# Substitutions in a minibinder against a STAS/SEC14 domain-containing protein

The target is a STAS/SEC14 domain-containing protein from Betaproteobacteria.

Target sequence (possibly a single domain): MSYTMLWEPKGVYKHFAGFLSFQEYARSQEEVLGDSRVDDIRYVINDLLDIEGYAVAPEQAEYAAAFNRASALSNPRIRIAYVTNDKRLALLVKVVGALSAYELRVFPSLAEARSWACEGSSA

Starting binder sequence: DIDEKDVEDIVKILEALEPFFEDEEGSEEAIRKLEAVAEELKEELDEAESEGDEEYAIILRVVIKALERILRRLRAQ

The two are predicted to dock like this:
Amino acid sequence: MSYTMLWEPKGVYKHFAGFLSFQEYARSQEEVLGDSRVDDIRYVINDLLDIEGYAVAPEQAEYAAAFNRASALSNPRIRIAYVTNDKRLALLVKVVGALSAYELRVFPSLAEARSWACEGSSA
Amino acid sequence: DIDEKDVEDIVKILEALEPFFEDEEGSEEAIRKLEAVAEELKEELDEAESEGDEEYAIILRVVIKALERILRRLRAQ
């Protein structure tokens, strides 16, 4: 169970490694939303390039969808990026992301994710 | 990379998520988002077929069909 979280001036960068558990992912979301700085950010980047595996059950996807809908009510302008080369994971994220009130996209590289996520930061 | 268990898991997830789309007061927004995802997946399907990635193409066809079923229900409101 390993992830690191870096708060940046306008966003949050999360790096996941090893086996991605639903509990670990859910805890990372709760950590962001429980932090008073959440009102100041405009993006969250979930870097999944270094994970060694993952598993998502249907009931866990339901919880994630409900959680994302509830959390978007407080700050719906946040862009959420996922970074992965895994086709199955990308497909799952795109499908679940359609339920989110957030703008949510999947990218094959961190550079592309940052370009998109930071794009809306300028005045 | 992708096996039959992965296909079953994706379909089960889509089926579990369907009520969330139907319960959403902003159904026009949900329709727009699902249409965008379906179009993106159709482009990926064309690419997978041209590259001979039949395993991924099968998964995409199943997922696209499930999304279009959900869209038909949402539009019928």

All structures and binding outcomes described here come from computation, and none has been measured.

## Candidate 1: E24->F and L71->I

In the starting binder, E24 on helix 1 forms a salt bridge with target R69, while L71 on helix 3 has no consistent target contact. With both substituted, predicted binding is essentially unchanged, and the starting design remains the incumbent. F24 lies against target R69, so an aromatic ring on the arginine may compensate for the lost ion pair. I71 stays clear of the target.

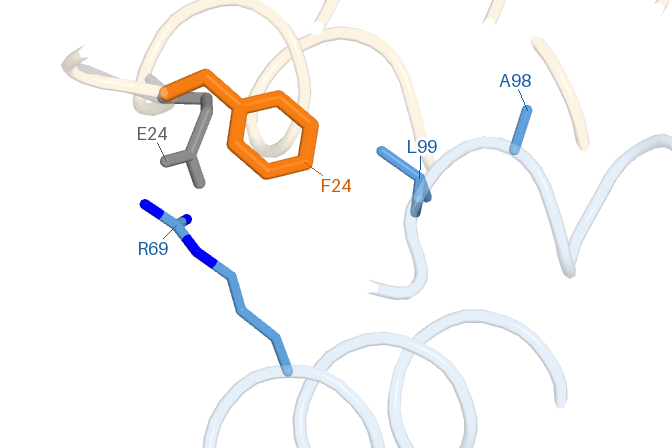
Binder E24->F near target R69, A98 and L99, with the old side chain in gray, the new one in orange and target residues in blue. Each close-up shows one of several predicted models, with close polar atoms joined by dashes; the text counts only contacts that most of the models share.

## Candidate 2: F20->L, K33->A and E40->L

Binder F20, on helix 1, rests against target E62, A66, R69 and L99. On helix 2, K33 hydrogen-bonds to the target backbone at S100 and Y102, and E40 lies along target K94 in a salt bridge. The combination is predicted to be harmful and is dropped. The model cannot place this candidate reliably, so its contacts are unknown. Alanine and leucine cannot reproduce the polar interactions of helix 2, which may contribute to the loss.

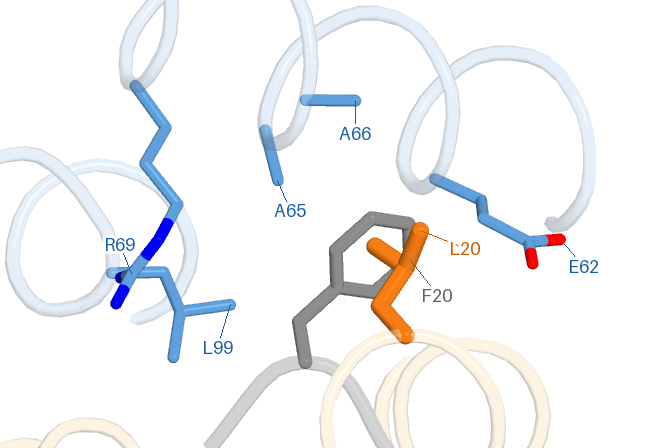
Binder F20->L beside target E62, A65, A66, R69 and L99.

## Candidate 3: L17->K and F20->W

Both positions lie on binder helix 1, where L17 contacts target V96 and L99, and F20 spans target E62, A66, R69 and L99. The result is a predicted loss, and the incumbent stays. No dependable binding geometry emerges. A plausible cause is the cost of burying a charged lysine against nonpolar side chains, although the tryptophan may also contribute.

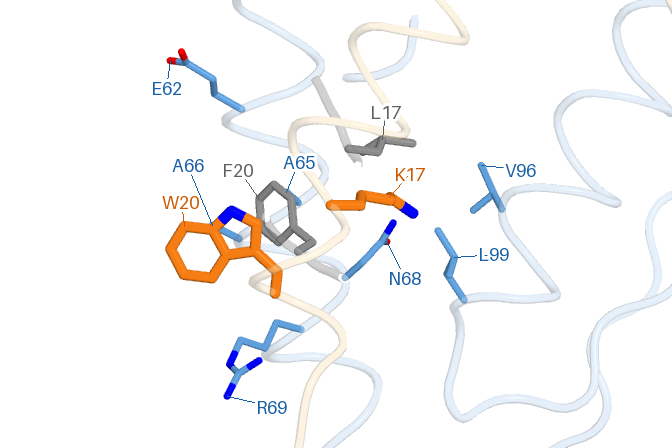
Binder L17->K and F20->W among target residues including E62, R69, V96 and L99.

## Candidate 4: L17->I and D23->Y

Binder L17 meets target V96 and L99, whereas D23, further along helix 1, only grazes target R69. These substitutions are predicted to be harmless but bring no gain, and neither is kept. I17 contacts target A61, E62, V95 and L99, Y23 makes no lasting contact, and binder A16 loses touch with target E62. The site around position 17 appears to accept another aliphatic shape.

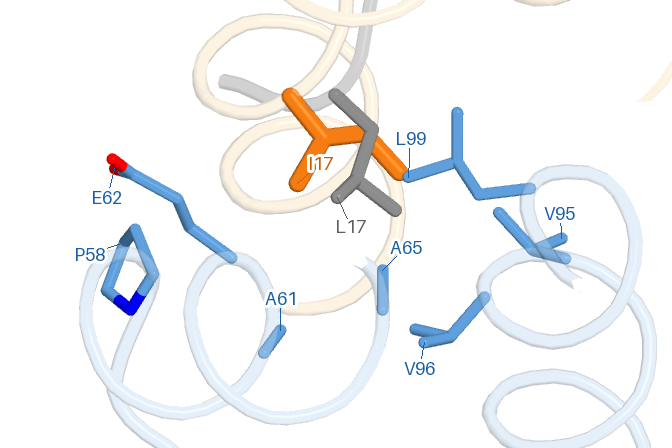
Binder L17->I with surrounding target residues including A61, E62, V95, V96 and L99.

## Candidate 5: L17->E and L41->Y

Both binder leucines face nonpolar groups, L17 at target V96 and L99, and L41, on helix 2, at target L91. By the model, this candidate is much less likely to bind, and it is discarded. Its placement is too uncertain to assign contacts. Glutamate at position 17 would probably lose hydration beside the hydrophobic patch and could be repelled by target E62, while the tyrosine hydroxyl may add its own burial cost.

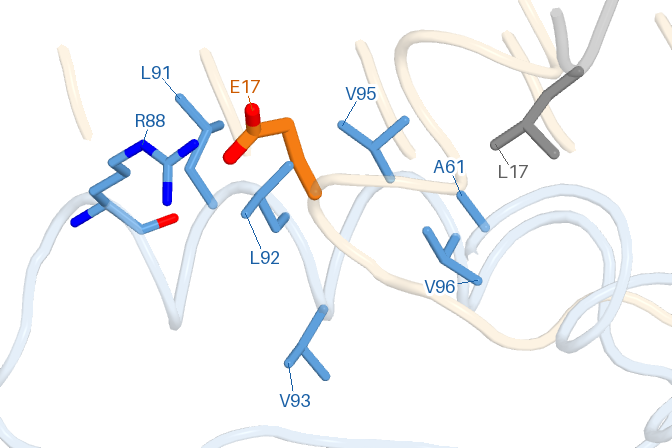
Binder L17->E, with the candidate superposed on the incumbent's pose, near target A61, L92, V95 and V96.

## Candidate 6: F20->I and E40->D

Binder F20 covers target E62, A66, R69 and L99, and binder E40 pairs with target K94. Predicted binding stays about level, so the incumbent is retained. I20 reaches only target R69, and D40 preserves the salt bridge. Binder L34 gains contact with target A98, while binder A16 and L17 lose target E62 and V96, respectively. The broad footprint of phenylalanine seems dispensable in this setting.

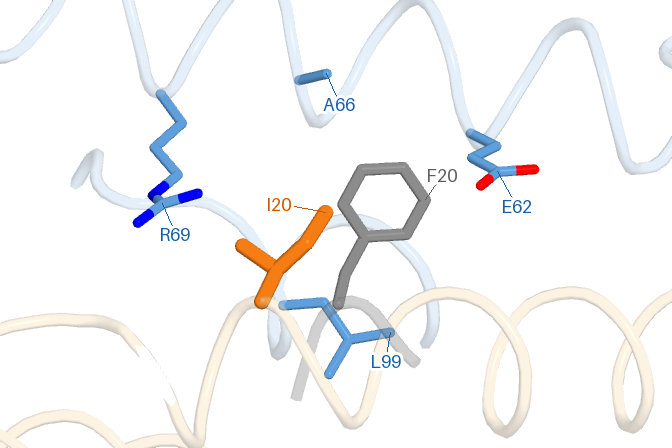
Binder F20->I facing target E62, A66, R69 and L99.

## Candidate 7: F20->W and E24->D

Binder F20 and E24 share target R69, the former as part of its wider packing surface and the latter through a salt bridge. The pair is expected to have little effect on affinity and is not adopted. W20 contacts target A66, R69 and L99, the shorter D24 scarcely reaches R69, and binder L34 meets target A98. Tolerance of tryptophan here points to L17->K as the likelier liability in candidate 3.

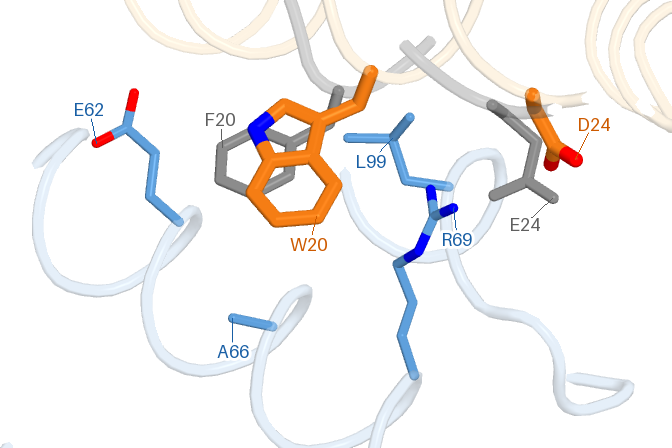
Binder F20->W and E24->D alongside target E62, A66, R69 and L99.

## Candidate 8: K33->F, E40->Y and L60->F

Binder K33 hydrogen-bonds to the backbone of target S100 and Y102, E40 pairs with target K94, and L60 on helix 3 brushes target L91. A large predicted loss follows, leaving the incumbent in place. The model settles on no reliable complex. Lost polar interactions and crowding by the aromatic rings are both possible causes. As in candidate 2, K33 and E40 are removed together, so their roles cannot be separated.

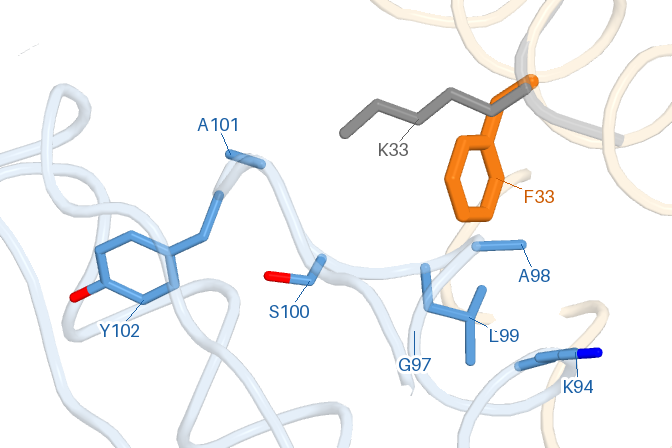
Binder K33->F, with the candidate superposed on the incumbent's pose, near target K94, A98, S100 and Y102.

## Candidate 9: I2->V and E25->M

Binder I2, in the N-terminal loop, lies against target K87 and R88, while E25 on helix 1 has no persistent target partner. Predicted binding is improved, and this candidate becomes the incumbent. V2 holds no stable contact, but M25 reaches target L99 and binder V37 now meets target A98. Extra nonpolar coverage of this patch is a reasonable explanation, though neither substitution is tested alone.

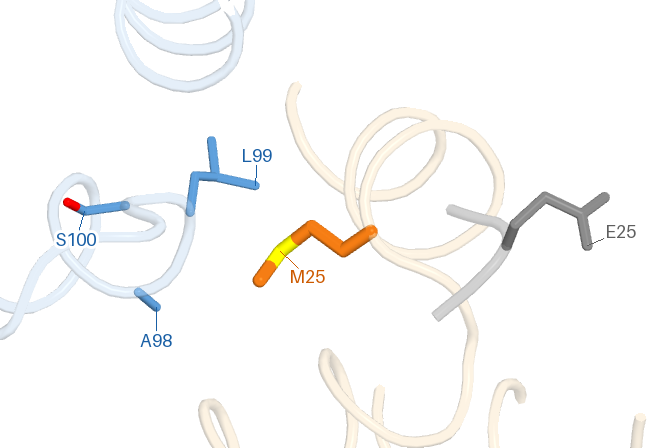
Binder E25->M, with the previous binder superposed on the new pose, beside target A98, L99 and S100.

## Candidate 10: I13->L, M25->L and K33->L

In the new incumbent, I13 on helix 1 contacts target V56, P58 and L92, M25 touches target L99, and K33 hydrogen-bonds to the backbone of target S100. Placing leucine at all three positions is expected to reduce affinity, and the candidate is set aside. L13 contacts target P58, A61 and L92, L25 shifts to target R69, and L33 only skims target A98, which binder F21 no longer touches. Loss of the hydrogen bond and poorer coverage of target A98 and L99 could both matter.

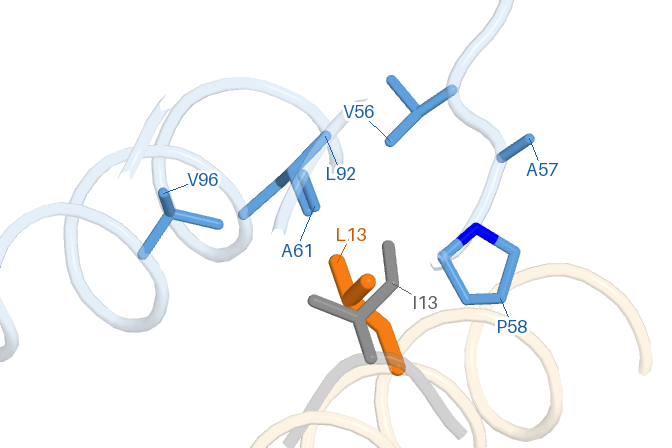
Binder I13->L among target residues including V56, P58, A61 and L92.

## Candidate 11: E24->S and L41->F

Binder E24 now makes only marginal contact with target R69, and L41 rests on target L91. The model finds this candidate about as likely to bind as the incumbent, which stays. S24 remains marginal, while F41 spreads across target L91, K94 and V95. Binder I10 and V63 both lose target L91, so the ring may simply redistribute packing.

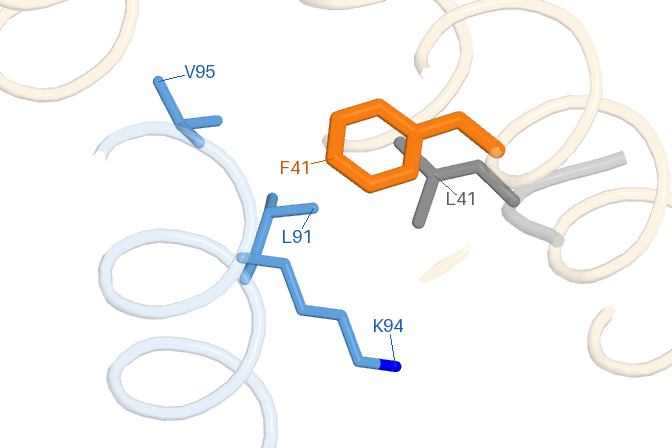
Binder L41->F opposite target L91, K94 and V95.

## Candidate 12: F21->E, E24->F and K33->R

On binder helix 1, F21 contacts target A98 and L99, and E24 grazes target R69. Binder K33 hydrogen-bonds to the backbone of target S100. Together the substitutions give a large predicted gain, and all three enter the incumbent.

E21 forms a salt bridge with target R69 while still touching target L99, and F24 lies against the same arginine. R33 contacts target A98 and hydrogen-bonds to the backbone of A98 and S100, although it also approaches the positive charge of R69. Binder I10 gains target L92, binder L34 replaces L17 on target L99, and binder E40 and V63 lose their packing against target K94 and L91, respectively.

E24->F gave no advantage in candidate 1, where it removed the salt bridge to target R69. Here E21 supplies that charge partner and may also offset repulsion between the arginines. The substitutions may therefore cooperate, but their individual shares are unresolved.

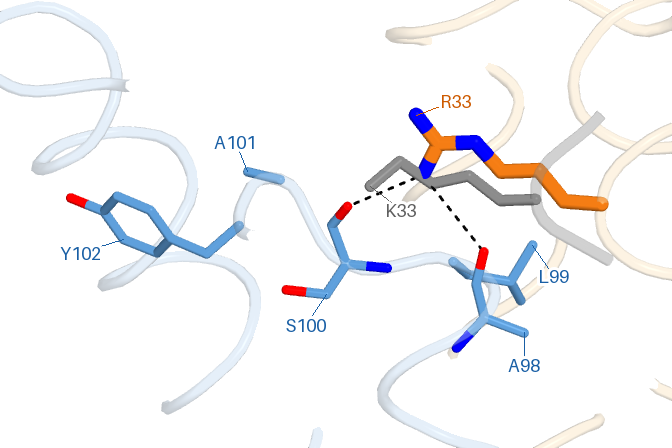
Binder K33->R beside the target segment from A98 to Y102.

## Candidate 13: V2->I and A16->V

Binder V2 lightly touches target R88, and A16 on helix 1 sits against target E62. Predicted binding is effectively unchanged, and neither substitution is carried forward. I2 and V16 keep the same partners. Binder D9 gains target V56 and P58, binder F20 trades target R69 for E62, and binder L17 loses E62. These shifts may roughly cancel.

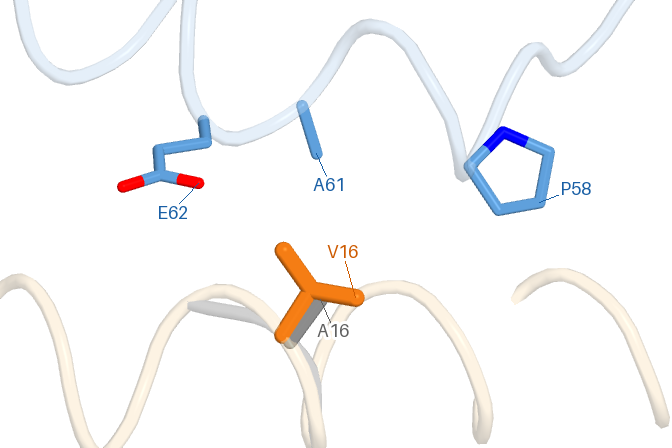
Binder A16->V near target P58, A61 and E62.

## Candidate 14: V2->I and D9->E

In the incumbent, V2 brushes target R88, and D9 on helix 1 no longer has a regular target contact. Predicted binding is reduced, so the incumbent stands. I2 has no stable partner, and E9 just reaches target V56 and P58. Binder D1 loses a backbone hydrogen bond to target R88, while binder E40 regains packing against target K94. Since V2->I is tolerated in candidate 13, a longer acidic side chain near nonpolar residues is the likelier cause, though the contact is slight.

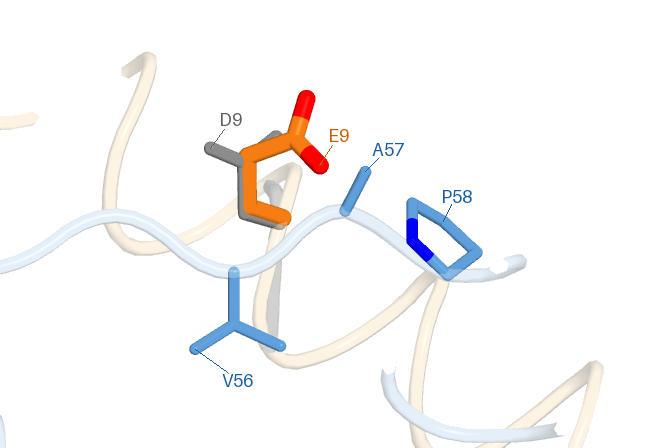
Binder D9->E next to target V56, A57 and P58.

## Candidate 15: V2->P and A16->T

Binder V2 lies at the edge of target R88, and A16 contacts target E62. This pair is expected to enhance affinity, and the candidate becomes the incumbent. T16 touches both P58 and E62 of the target, and binder F20 regains E62. P2 makes no sustained contact, and the backbone hydrogen bond from binder D1 to target R88 disappears, suggesting that its loss alone does not explain candidate 14. Threonine may suit a partly polar surface and proline may restrain the loop, but the effects are not separated.

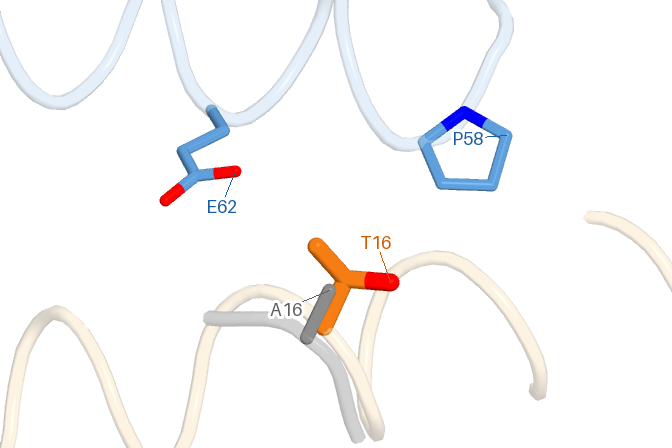
Binder A16->T facing target P58 and E62.

## Candidate 16: P2->I and K12->E

Binder P2 has no lasting target contact, and K12 on helix 1 only skims target P58. The substitutions are predicted to be harmful and are not retained. I2 and E12 are just as peripheral, so their own contacts do not explain the result. Binder T16 loses target E62 and binder F20 loses target A65 and A66, while binder D6 and F24 gain target R88 and L73, respectively. Helix 1 may shift, perhaps in response to the charge reversal.

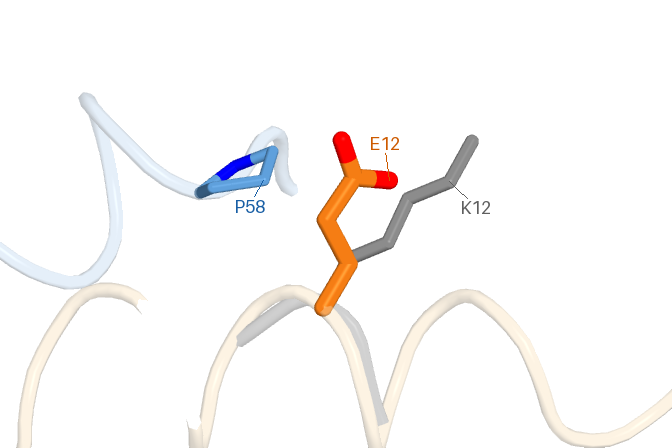
Binder K12->E beside target P58.

## Final design and what the predictions favor

Candidate 15 is the best design overall, with a large predicted gain over the start. It carries I2->P, A16->T, F21->E, E24->F, E25->M and K33->R, and its interface is modelled with confidence.

Final binder sequence: DPDEKDVEDIVKILETLEPFEEDFMGSEEAIRRLEAVAEELKEELDEAESEGDEEYAIILRVVIKALERILRRLRAQ

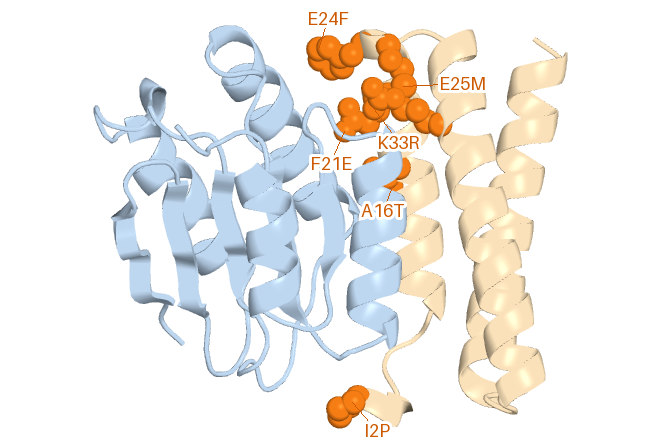
The final complex, with the target in pale blue, the binder in pale orange and side chains that differ from the start as orange spheres.

The predictions favor a nonpolar center, with binder I10, I13, L14, L17 and L41 covering the target surface around P58, A61, L91, L92, V95 and V96. Position 17 accepts leucine or isoleucine, and position 41 also accepts phenylalanine. Binder position 20 tolerates phenylalanine, isoleucine or tryptophan, while threonine at 16 fits beside target P58 and E62. Binder M25, L34 and V37 extend the nonpolar coverage to target A98 and L99.

Around target R69, the favored arrangement combines an acid at binder position 21, an aromatic ring at 24 and an arginine at 33 that donates hydrogen bonds to the nearby target backbone. Binder E44, D53 and E55 pair with target K94, K87 and R88, respectively, although no substitution tests their importance.

The predictions argue against a charge of either sign at binder position 17 and against a nonpolar residue at 33. More tentatively, they disfavor glutamate at 9 or 12. Each of these cautions rests on candidates with several substitutions, so the evidence is stronger for the combinations than for any single residue.